User: The target is NLR family CARD domain-containing protein 3-like from Montipora, possibly a single domain of it.

Target sequence: MLDYLHLSWNKIDAAGAESLSEALKVNTCLTTLELSGNEIGSAGAESLSEALKVNTCLTTLDLGENLIDAAGSECLCEALKVNTCLTTLDLGENLIDAAGAECLSEALKVNTCLTTLHLRKNEIGSTGAESLSEALKVNTCLTALDLQWNKIDAAGAESLSEALKVNTCLTT

Starting antibody Fv: VH: EVQLVESGGGLVQPGGSLRLSCAASGFTSSNLKSHWVRQAPGKGLEWVASISLGSGYTYYADSVKGRFTISADTSKNTAYLQMNSLRAEDTAVYYCARDSDEIDGVDIMYYWGQGTLVTVSS VL: DIQMTQSPSSLSASVGDRVTITCRASQSSATWLAWYQQKPGKAPKLLIYSIIRLASGVPSRFSGSRSGTDFTLTISSLQPEDFATYYCQQSEDNLFTFGQGTKVEIK

Predicted structure:
Amino acid sequence: MLDYLHLSWNKIDAAGAESLSEALKVNTCLTTLELSGNEIGSAGAESLSEALKVNTCLTTLDLGENLIDAAGSECLCEALKVNTCLTTLDLGENLIDAAGAECLSEALKVNTCLTTLHLRKNEIGSTGAESLSEALKVNTCLTALDLQWNKIDAAGAESLSEALKVNTCLTT
Amino acid sequence: EVQLVESGGGLVQPGGSLRLSCAASGFTSSNLKSHWVRQAPGKGLEWVASISLGSGYTYYADSVKGRFTISADTSKNTAYLQMNSLRAEDTAVYYCARDSDEIDGVDIMYYWGQGTLVTVSS
Amino acid sequence: DIQMTQSPSSLSASVGDRVTITCRASQSSATWLAWYQQKPGKAPKLLIYSIIRLASGVPSRFSGSRSGTDFTLTISSLQPEDFATYYCQQSEDNLFTFGQGTKVEIK
């Protein structure tokens, strides 16, 4: 049985993501799905999020560089609030802004499974870093948070520093 | 509300110097960049230099490195471009541009001035 | 250093036409791309940033998209005020590069 599917750097769009999502809803073997560098978009992220709400096998999902914005981030956040299997989510090089970071923050406050979240090269900014800092004050599961190249300034760094005074899980 | 006004352009001989100014109003964020972009007559846009107003770091196009210096005086809300060792190919309209206070997390040339003409000619 | 190849260099179109302009990046991933409009004698105006996002006040007939290293500006139904020159602009590592421009003219 296939437990790893590497589809990065293809031309998978929202329709392709919808097809994969239907398969994920019934598949019980696949643990790793790599979709970076495709054209999934926020509509495709919505479809994959519906699958994540019911899939119990997938532990690693790479959605890097797929034009996912705050709307797609919101959908993924709703899935993360109920999913108990995903441990690694890569959303690097997307279009996630402060609003998307706020949604992710709300999900991280209740999710107990995700250990690694990559958000490198998004548009989070200091406002988004502040939102994530609030989640880090209560989240006890996340061990790695990658915020490289998000235009976080001194105000954002201060917020993250305040969260690190109480968070004992993150090894950033 | 937000305005950028360039000044300091003019006619100068090759090898000469000019200092351009970009006076800004309505900006408050420390995470903004100020930019200079030029356009030679009948040609396209060419990025020249940028400065991060918060950190003071500066960035230059290869075509102007060593000759041009971008700077800013945040107390006057003004950016400058010192242009030395000017050449005929530096002849252009010089625009200043700035990032938006309202869009965090992205470097974009959101606001533009009207441009100031620099002519380098014998 | 990412080079941007913009095509076409000019095009003629009528009001109501669908117009597409393409910028091709020299490398496989160029994540922060913007589109600008410039009318003769005027400063450039930002249309689209972050590949797909409309700047404030920009009509919805403008849209941006990406397929691989090809970035496209689309005007779904050309209006009289849209005859202008359009530039793509990419930024990476605090350096900025403009495409050479596309002039959209009245047919």
């Amino acid at each position: 049985m296939l437990d790893y599917l590497h589809l990065s750097w293809n031309k998978i769009d929202a329709a392709g993501a919808e097809s994969l999502s239907e398969a994920l809803k019934v598949n019980t073997c696949l643990t790793t799905l790599e979709l970076s560098g495709n054209e999934i978009g926020s509509a495709g992220a919505e479809s994959l999020s519906e699958a994540l709400k019911v899939n119990t096998c997938l532990t690693t999902l790479d959605l890097g560089e797929n034009l996912i914005d705050a709307a797609g981030s919101e959908c993924l956040c709703e899935a993360l609030k109920v999913n108990t299997c995903l441990t690694t989510l890569d959303l690097g090089e997307n279009l996630i802004d402060a609003a998307g970071a706020e949604c992710l923050s709300e999900a991280l406050k209740v999710n107990t499974c995700l250990t690694t979240l990559h958000l490198r090269k998004n548009e989070i900014g200091s406002t988004g870093a502040e939102s994530l800092s609030e989640a880090l004050k209560v989240n006890t599961c996340l061990t790695a948070l990658d915020l490289q190249w998000n235009k976080i300034d001194a105000a954002g760094a201060e917020s993250l520093s305040e969260a690190l005074k109480v968070n004992t899980c993150l090894t950033t | 509300e937000v305005q950028l006004v360039e000044s300091g352009g003019g006619l100068v001989q090759p090898g000469g110097s000019l200092r351009l100014s970009c006076a800004a109003s309505g900006f408050t964020s420390s995470n903004l960049k100020s930019h200079w972009v030029r356009q030679a007559p009948g040609k396209g846009l060419e990025w020249v230099a940028s400065i991060s107003l918060g950190s003071g770091y500066t960035y230059y196009a290869d075509s102007v490195k060593g000759r041009f210096t971008i700077s800013a005086d945040t107390s006057k809300n003004t950016a400058y471009l010192q242009m030395n060792s000017l050449r005929a190919e530096d002849t252009a309209v010089y625009y200043c541009a700035r990032d938006s206070d309202e869009i965090d997390g992205v470097d974009i040339m959101y606001y533009w001035g009207q441009g100031t003409l620099v002519t380098v000619s014998s | 250093d990412i080079q941007m190849t913009q095509s076409p260099s000019s095009l003629s179109a009528s009001v109501g036409d669908r117009v597409t302009i393409t910028c091709r990046a020299s490398q496989s991933s160029a994540t922060w791309l913007a589109w600008y409009q410039q009318k003769p004698g005027k400063a450039p105006k930002l249309l689209i940033y972050s590949i797909i996002r409309l700047a404030s006040g920009v009509p919805s007939r403008f849209s941006g998209s990406r397929s691989g290293t090809d970035f496209t500006l689309t005007i779904s139904s050309l209006q009289p005020e849209d005859f202008a020159t359009y530039y793509c602009q990419q930024s990476e590592d605090n350096l900025f590069t403009f495409g050479q421009g596309t002039k959209v003219e009245i047919k």

Every structure and binding outcome discussed here is predicted, not measured.

Numbering each chain sequentially, what does VL A30S/D93E do in the first step?

Advisor: The pair is predicted to stabilize the complex and joins the parent sequence. VL Ser30 only grazes target Glu65, as alanine does. In CDR-L3, Asp93 has no steady contact, whereas the longer Glu93 rests against target Trp149. Extra reach may explain the gain, though neither mutation is tested alone.

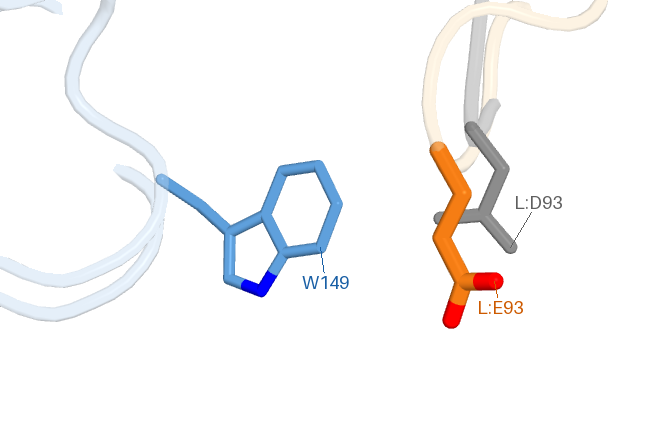
VL D93E beside target Trp149, with the old side chain gray, the new one orange and target residues blue. Only one of the repeated predictions is pictured each time, with dashes for its possible hydrogen bonds; the description keeps to bonds found in a majority of the models.

User: What about VH G105D with VL E92Q?

Advisor: They are predicted to destabilize the complex severely, so the parent stays. VH Gly105, in CDR-H3, lies lightly against the target loops around Glu123 and Lys151, and VL Glu92 forms a salt bridge with target Lys121. The mutant cannot be placed reliably. Crowding, an acid near target Glu123 or neutralizing the salt bridge could each be responsible.

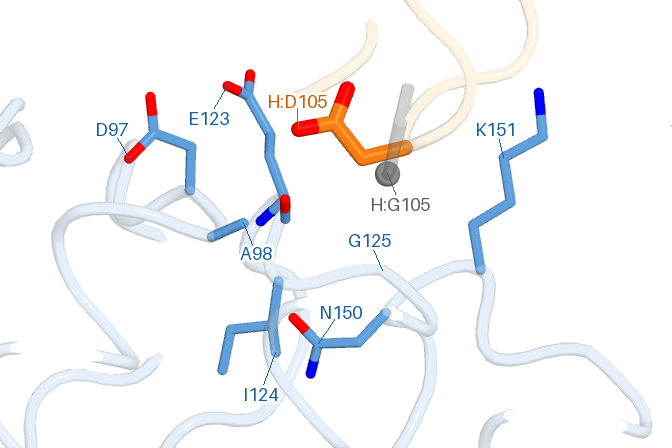
VH G105D near target Glu123, Gly125 and Lys151.

User: And VL S29Y?

Advisor: Predicted stability is essentially unchanged, and the mutation is not kept. In CDR-L1, Ser29 hydrogen bonds to target Glu93, while tyrosine leans on target Glu65 instead. The two interactions may be worth about the same.

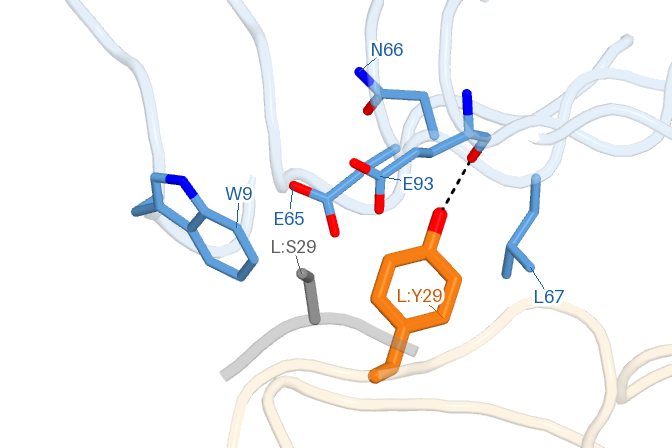
VL S29Y with target Trp9, Glu65, Leu67 and Glu93.

User: How does VL I52L/E93I fare?

Advisor: This step is predicted to destabilize the complex and is dropped. VL Leu52 still meets target Leu95, and VL Ile93 still meets target Trp149. Elsewhere, VL Ser29 loses its hydrogen bond to target Glu93, while VL Arg66 gains a salt bridge with target Glu65. These contacts do not clearly explain the decline.

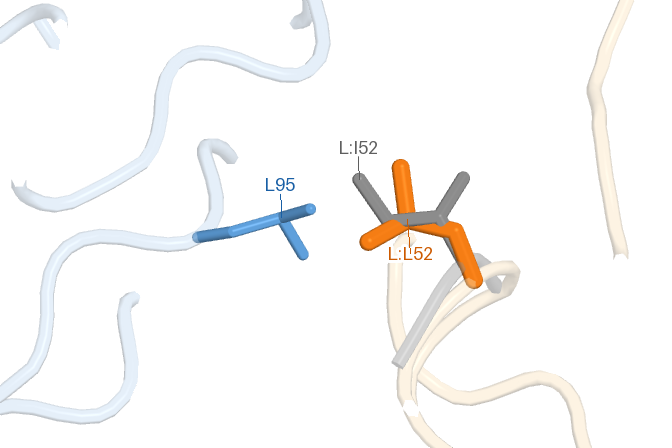
VL I52L against target Leu95.

User: What happens with VL R53Y?

Advisor: A large destabilization is predicted, so arginine stays. From CDR-L2, Arg53 hydrogen bonds to the backbone of target Leu95 and forms salt bridges with target Asp97 and Glu123. With tyrosine, no dependable binding arrangement emerges. This acidic patch probably needs a positive partner, which a neutral ring cannot supply.

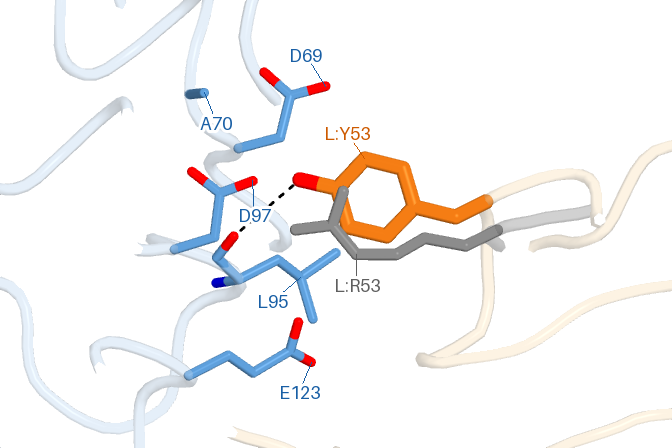
VL R53Y near target Leu95, Asp97 and Glu123.

User: What does VH D104E with VL S91E do?

Advisor: Together they are predicted to stabilize the complex, and both enter the parent sequence. Like the aspartate, VH Glu104 lies against target Gly125 and hydrogen bonds to the backbone of target Ser126 and Thr127 and to the Thr127 side chain. VL Ser91 has no lasting contact, but Glu91 forms a salt bridge with target Lys151.

Around that lysine, VH Asp99 loses its salt bridge, VL Trp32 moves into contact and the positive VH Lys33 comes close. The new ion pair may help, but the gain belongs to the mutations jointly.

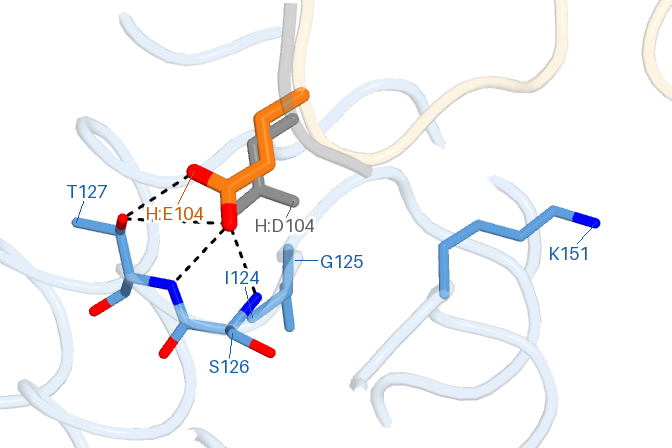
VH D104E beside target Gly125, Ser126 and Thr127.

User: And VL W32R?

Advisor: Arginine is predicted to stabilize the complex and is carried forward. In CDR-L1, Trp32 sits against target Lys121, Trp149 and Lys151. Arg32 instead hydrogen bonds to the backbone of target Asn122 and Trp149, and VL Thr31 settles against target Glu93 and Asn94. Arginine is a good donor for backbone carbonyls, and these gains apparently outweigh placing a positive charge near target Lys151.

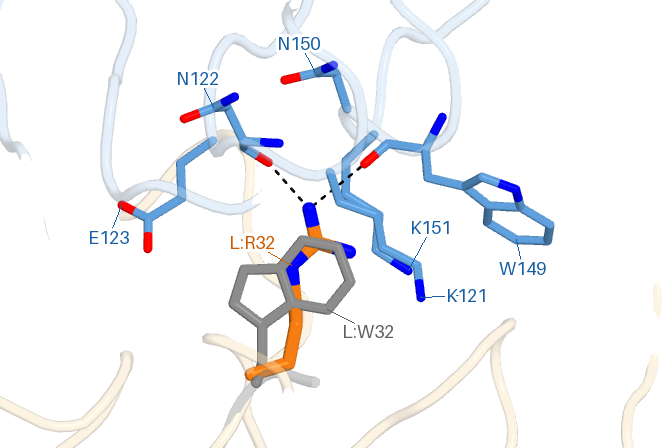
VL W32R among target Lys121, Asn122, Trp149 and Lys151.

User: What about VH D107L with VL E93D?

Advisor: The prediction is a destabilized complex, so neither is kept. VH Leu107 still touches target Lys151 but cannot form the aspartate's salt bridge, and the shorter VL Asp93 hardly reaches target Trp149. VL Asn94 also loses a hydrogen bond to target Lys151. Either mutation could contribute, even though VH Lys33 no longer sits near that like charge.

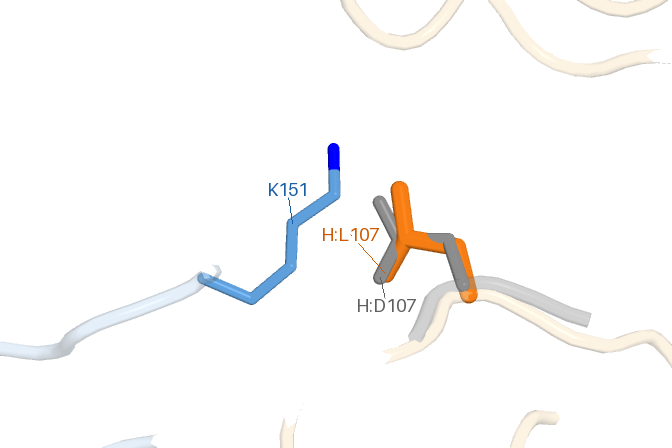
VH D107L next to target Lys151.

User: How does VH E104G/D107E compare?

Advisor: It is predicted to destabilize the complex, leaving the parent in place. VH Glu107 preserves the salt bridge with target Lys151. VH Gly104, however, gives up the hydrogen bonds to target Ser126 and Thr127 and merely brushes target Glu123. That loss is the likelier cause, although it is not isolated.

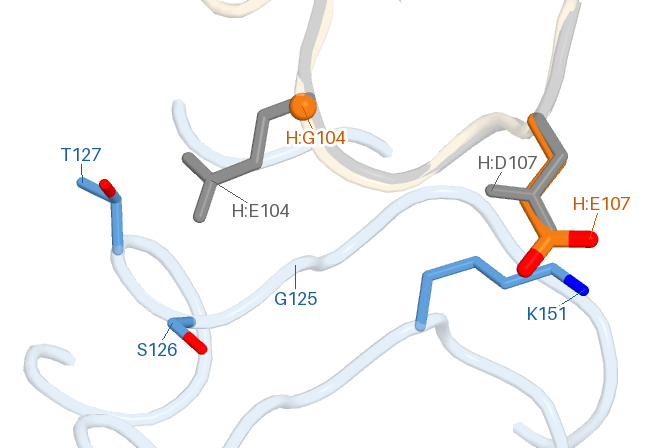
VH E104G/D107E with target Gly125, Ser126, Thr127 and Lys151.

User: What comes of VH S34M with VL T31S?

Advisor: The pair is predicted to be neutral and is not adopted. VH position 34 makes no steady target contact with either residue. VL Thr31 nestles against target Glu93, Asn94 and Leu95, which the smaller serine only skims, so that packing seems to contribute little.

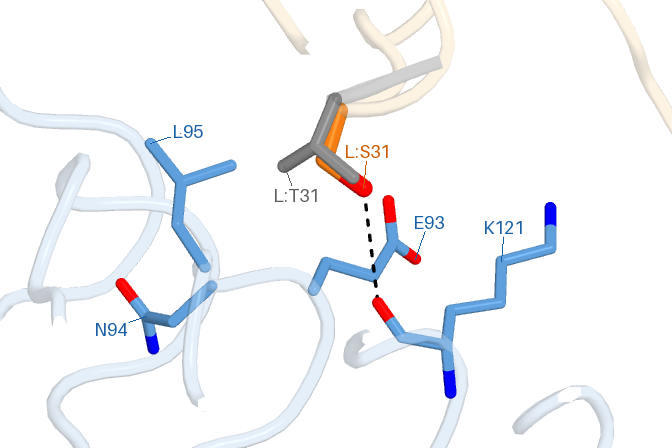
VL T31S near target Glu93, Asn94, Leu95 and Lys121.

User: And VH E104N/G105I?

Advisor: These mutations are predicted to destabilize the complex sharply and are discarded. VH Asn104 keeps a hydrogen bond to target Thr127 but loses those to the backbone, while VH Ile105 presses on target Glu123. VL Arg32 gains contact with target Lys151, and VL Arg53 regains a salt bridge with target Asp97, without rescuing the design. Losing the acid, stiffening the loop or both may be the cause.

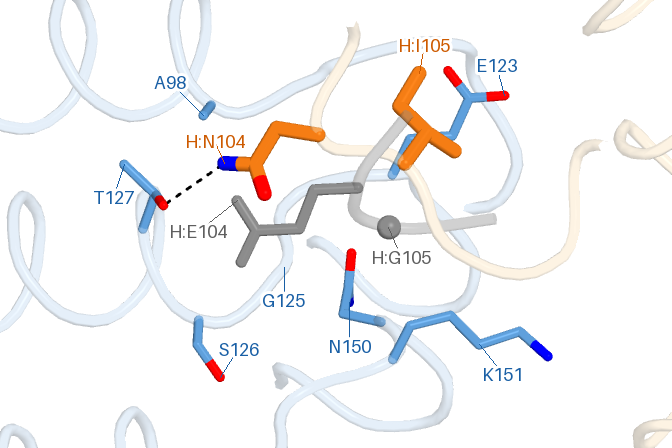
VH E104N/G105I with target Glu123, Gly125, Ser126 and Thr127.

User: What does VL R53K/E92D do?

Advisor: Stability is predicted to hold about level, and the parent sequence remains. VL Lys53 keeps the hydrogen bond to target Leu95's backbone and the salt bridge with target Glu123, adding one with target Asp97. VL Asp92 still pairs with target Lys121. Charge seems to matter more here than exact shape.

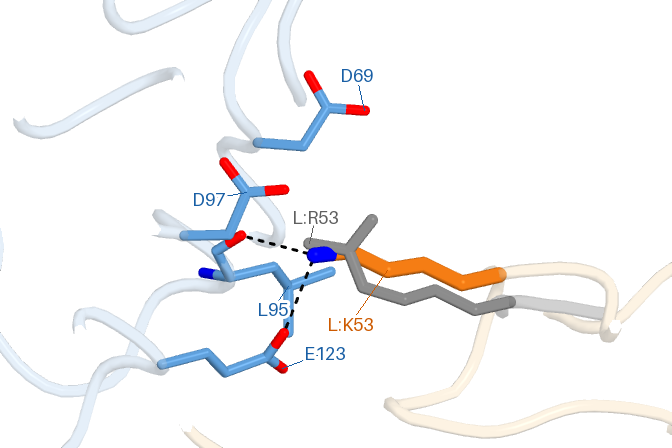
VL R53K beside target Leu95, Asp97 and Glu123.

User: How about VH G105F with VL N94D?

Advisor: The complex is predicted to be destabilized, so both are left out. VH Phe105 lies against target Glu123 and Lys151, which glycine only grazes. VL Asp94 turns a hydrogen bond with target Lys151 into a salt bridge, but VL Glu93 loses its packing against target Trp149. Every replacement of VH Gly105 accompanies a decline, suggesting a need for smallness or flexibility, though each comes with another mutation.

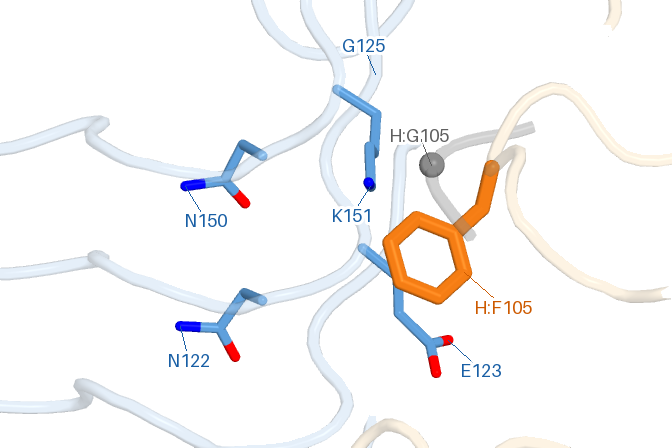
VH G105F near target Glu123, Gly125 and Lys151.

User: And VH S100D with VL R53K?

Advisor: No appreciable change in stability is predicted, and the parent is retained. Neither serine nor aspartate at VH position 100 steadily touches the target. VL Lys53 again preserves arginine's interactions and adds target Asp97. VL Arg32 gains contact with target Lys151, while VH Glu104 slips off target Gly125 and VL Glu93 off target Trp149, changes that may roughly cancel.

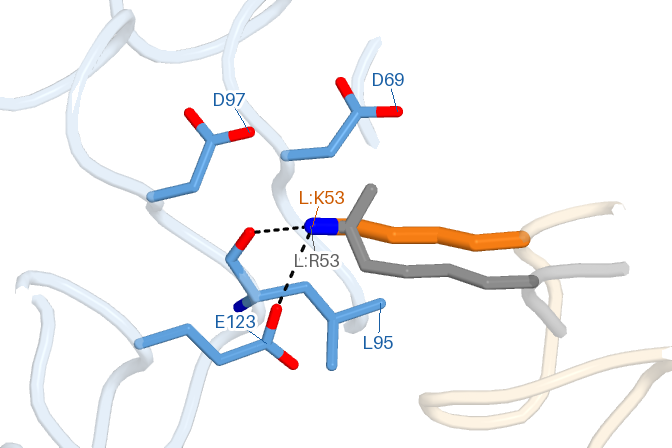
VL R53K with target Asp69, Leu95, Asp97 and Glu123.

User: Which design comes out best overall?

Advisor: The one carrying VH D104E and VL A30S/W32R/S91E/D93E. It is predicted to form a much more stable complex than the starting design, with moderate confidence in the modelled interface.

Its sequence: VH: EVQLVESGGGLVQPGGSLRLSCAASGFTSSNLKSHWVRQAPGKGLEWVASISLGSGYTYYADSVKGRFTISADTSKNTAYLQMNSLRAEDTAVYYCARDSDEIEGVDIMYYWGQGTLVTVSS VL: DIQMTQSPSSLSASVGDRVTITCRASQSSSTRLAWYQQKPGKAPKLLIYSIIRLASGVPSRFSGSRSGTDFTLTISSLQPEDFATYYCQQEEENLFTFGQGTKVEIK

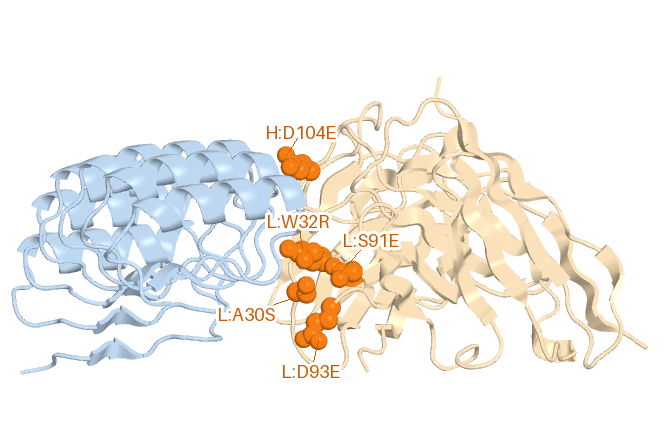
The whole final complex, with the target pale blue, the binder pale orange and side chains that differ from the start as orange spheres.

User: What does this target want from a binder?

Advisor: The predictions favor matched charges and hydrogen bonds to the target's backbone. The clearest evidence, from single mutations, is for arginine over tryptophan at VL 32, where it binds the backbone of target Asn122 and Trp149, and for a positive residue at VL 53, facing target Asp97 and Glu123. Arginine or lysine appears to serve there.

Paired mutations suggest an acid at VH 104 for target Ser126 and Thr127, acids at VH 107 and VL 91 for target Lys151, and either acid at VL 92 for target Lys121. They also favor glutamate at VL 93, against target Trp149, and glycine at VH 105.

The predictions argue against tyrosine at VL 53 and, less directly, against neutralizing those acids or adding bulk at VH 105. Extra contacts alone do not ensure a more stable predicted complex.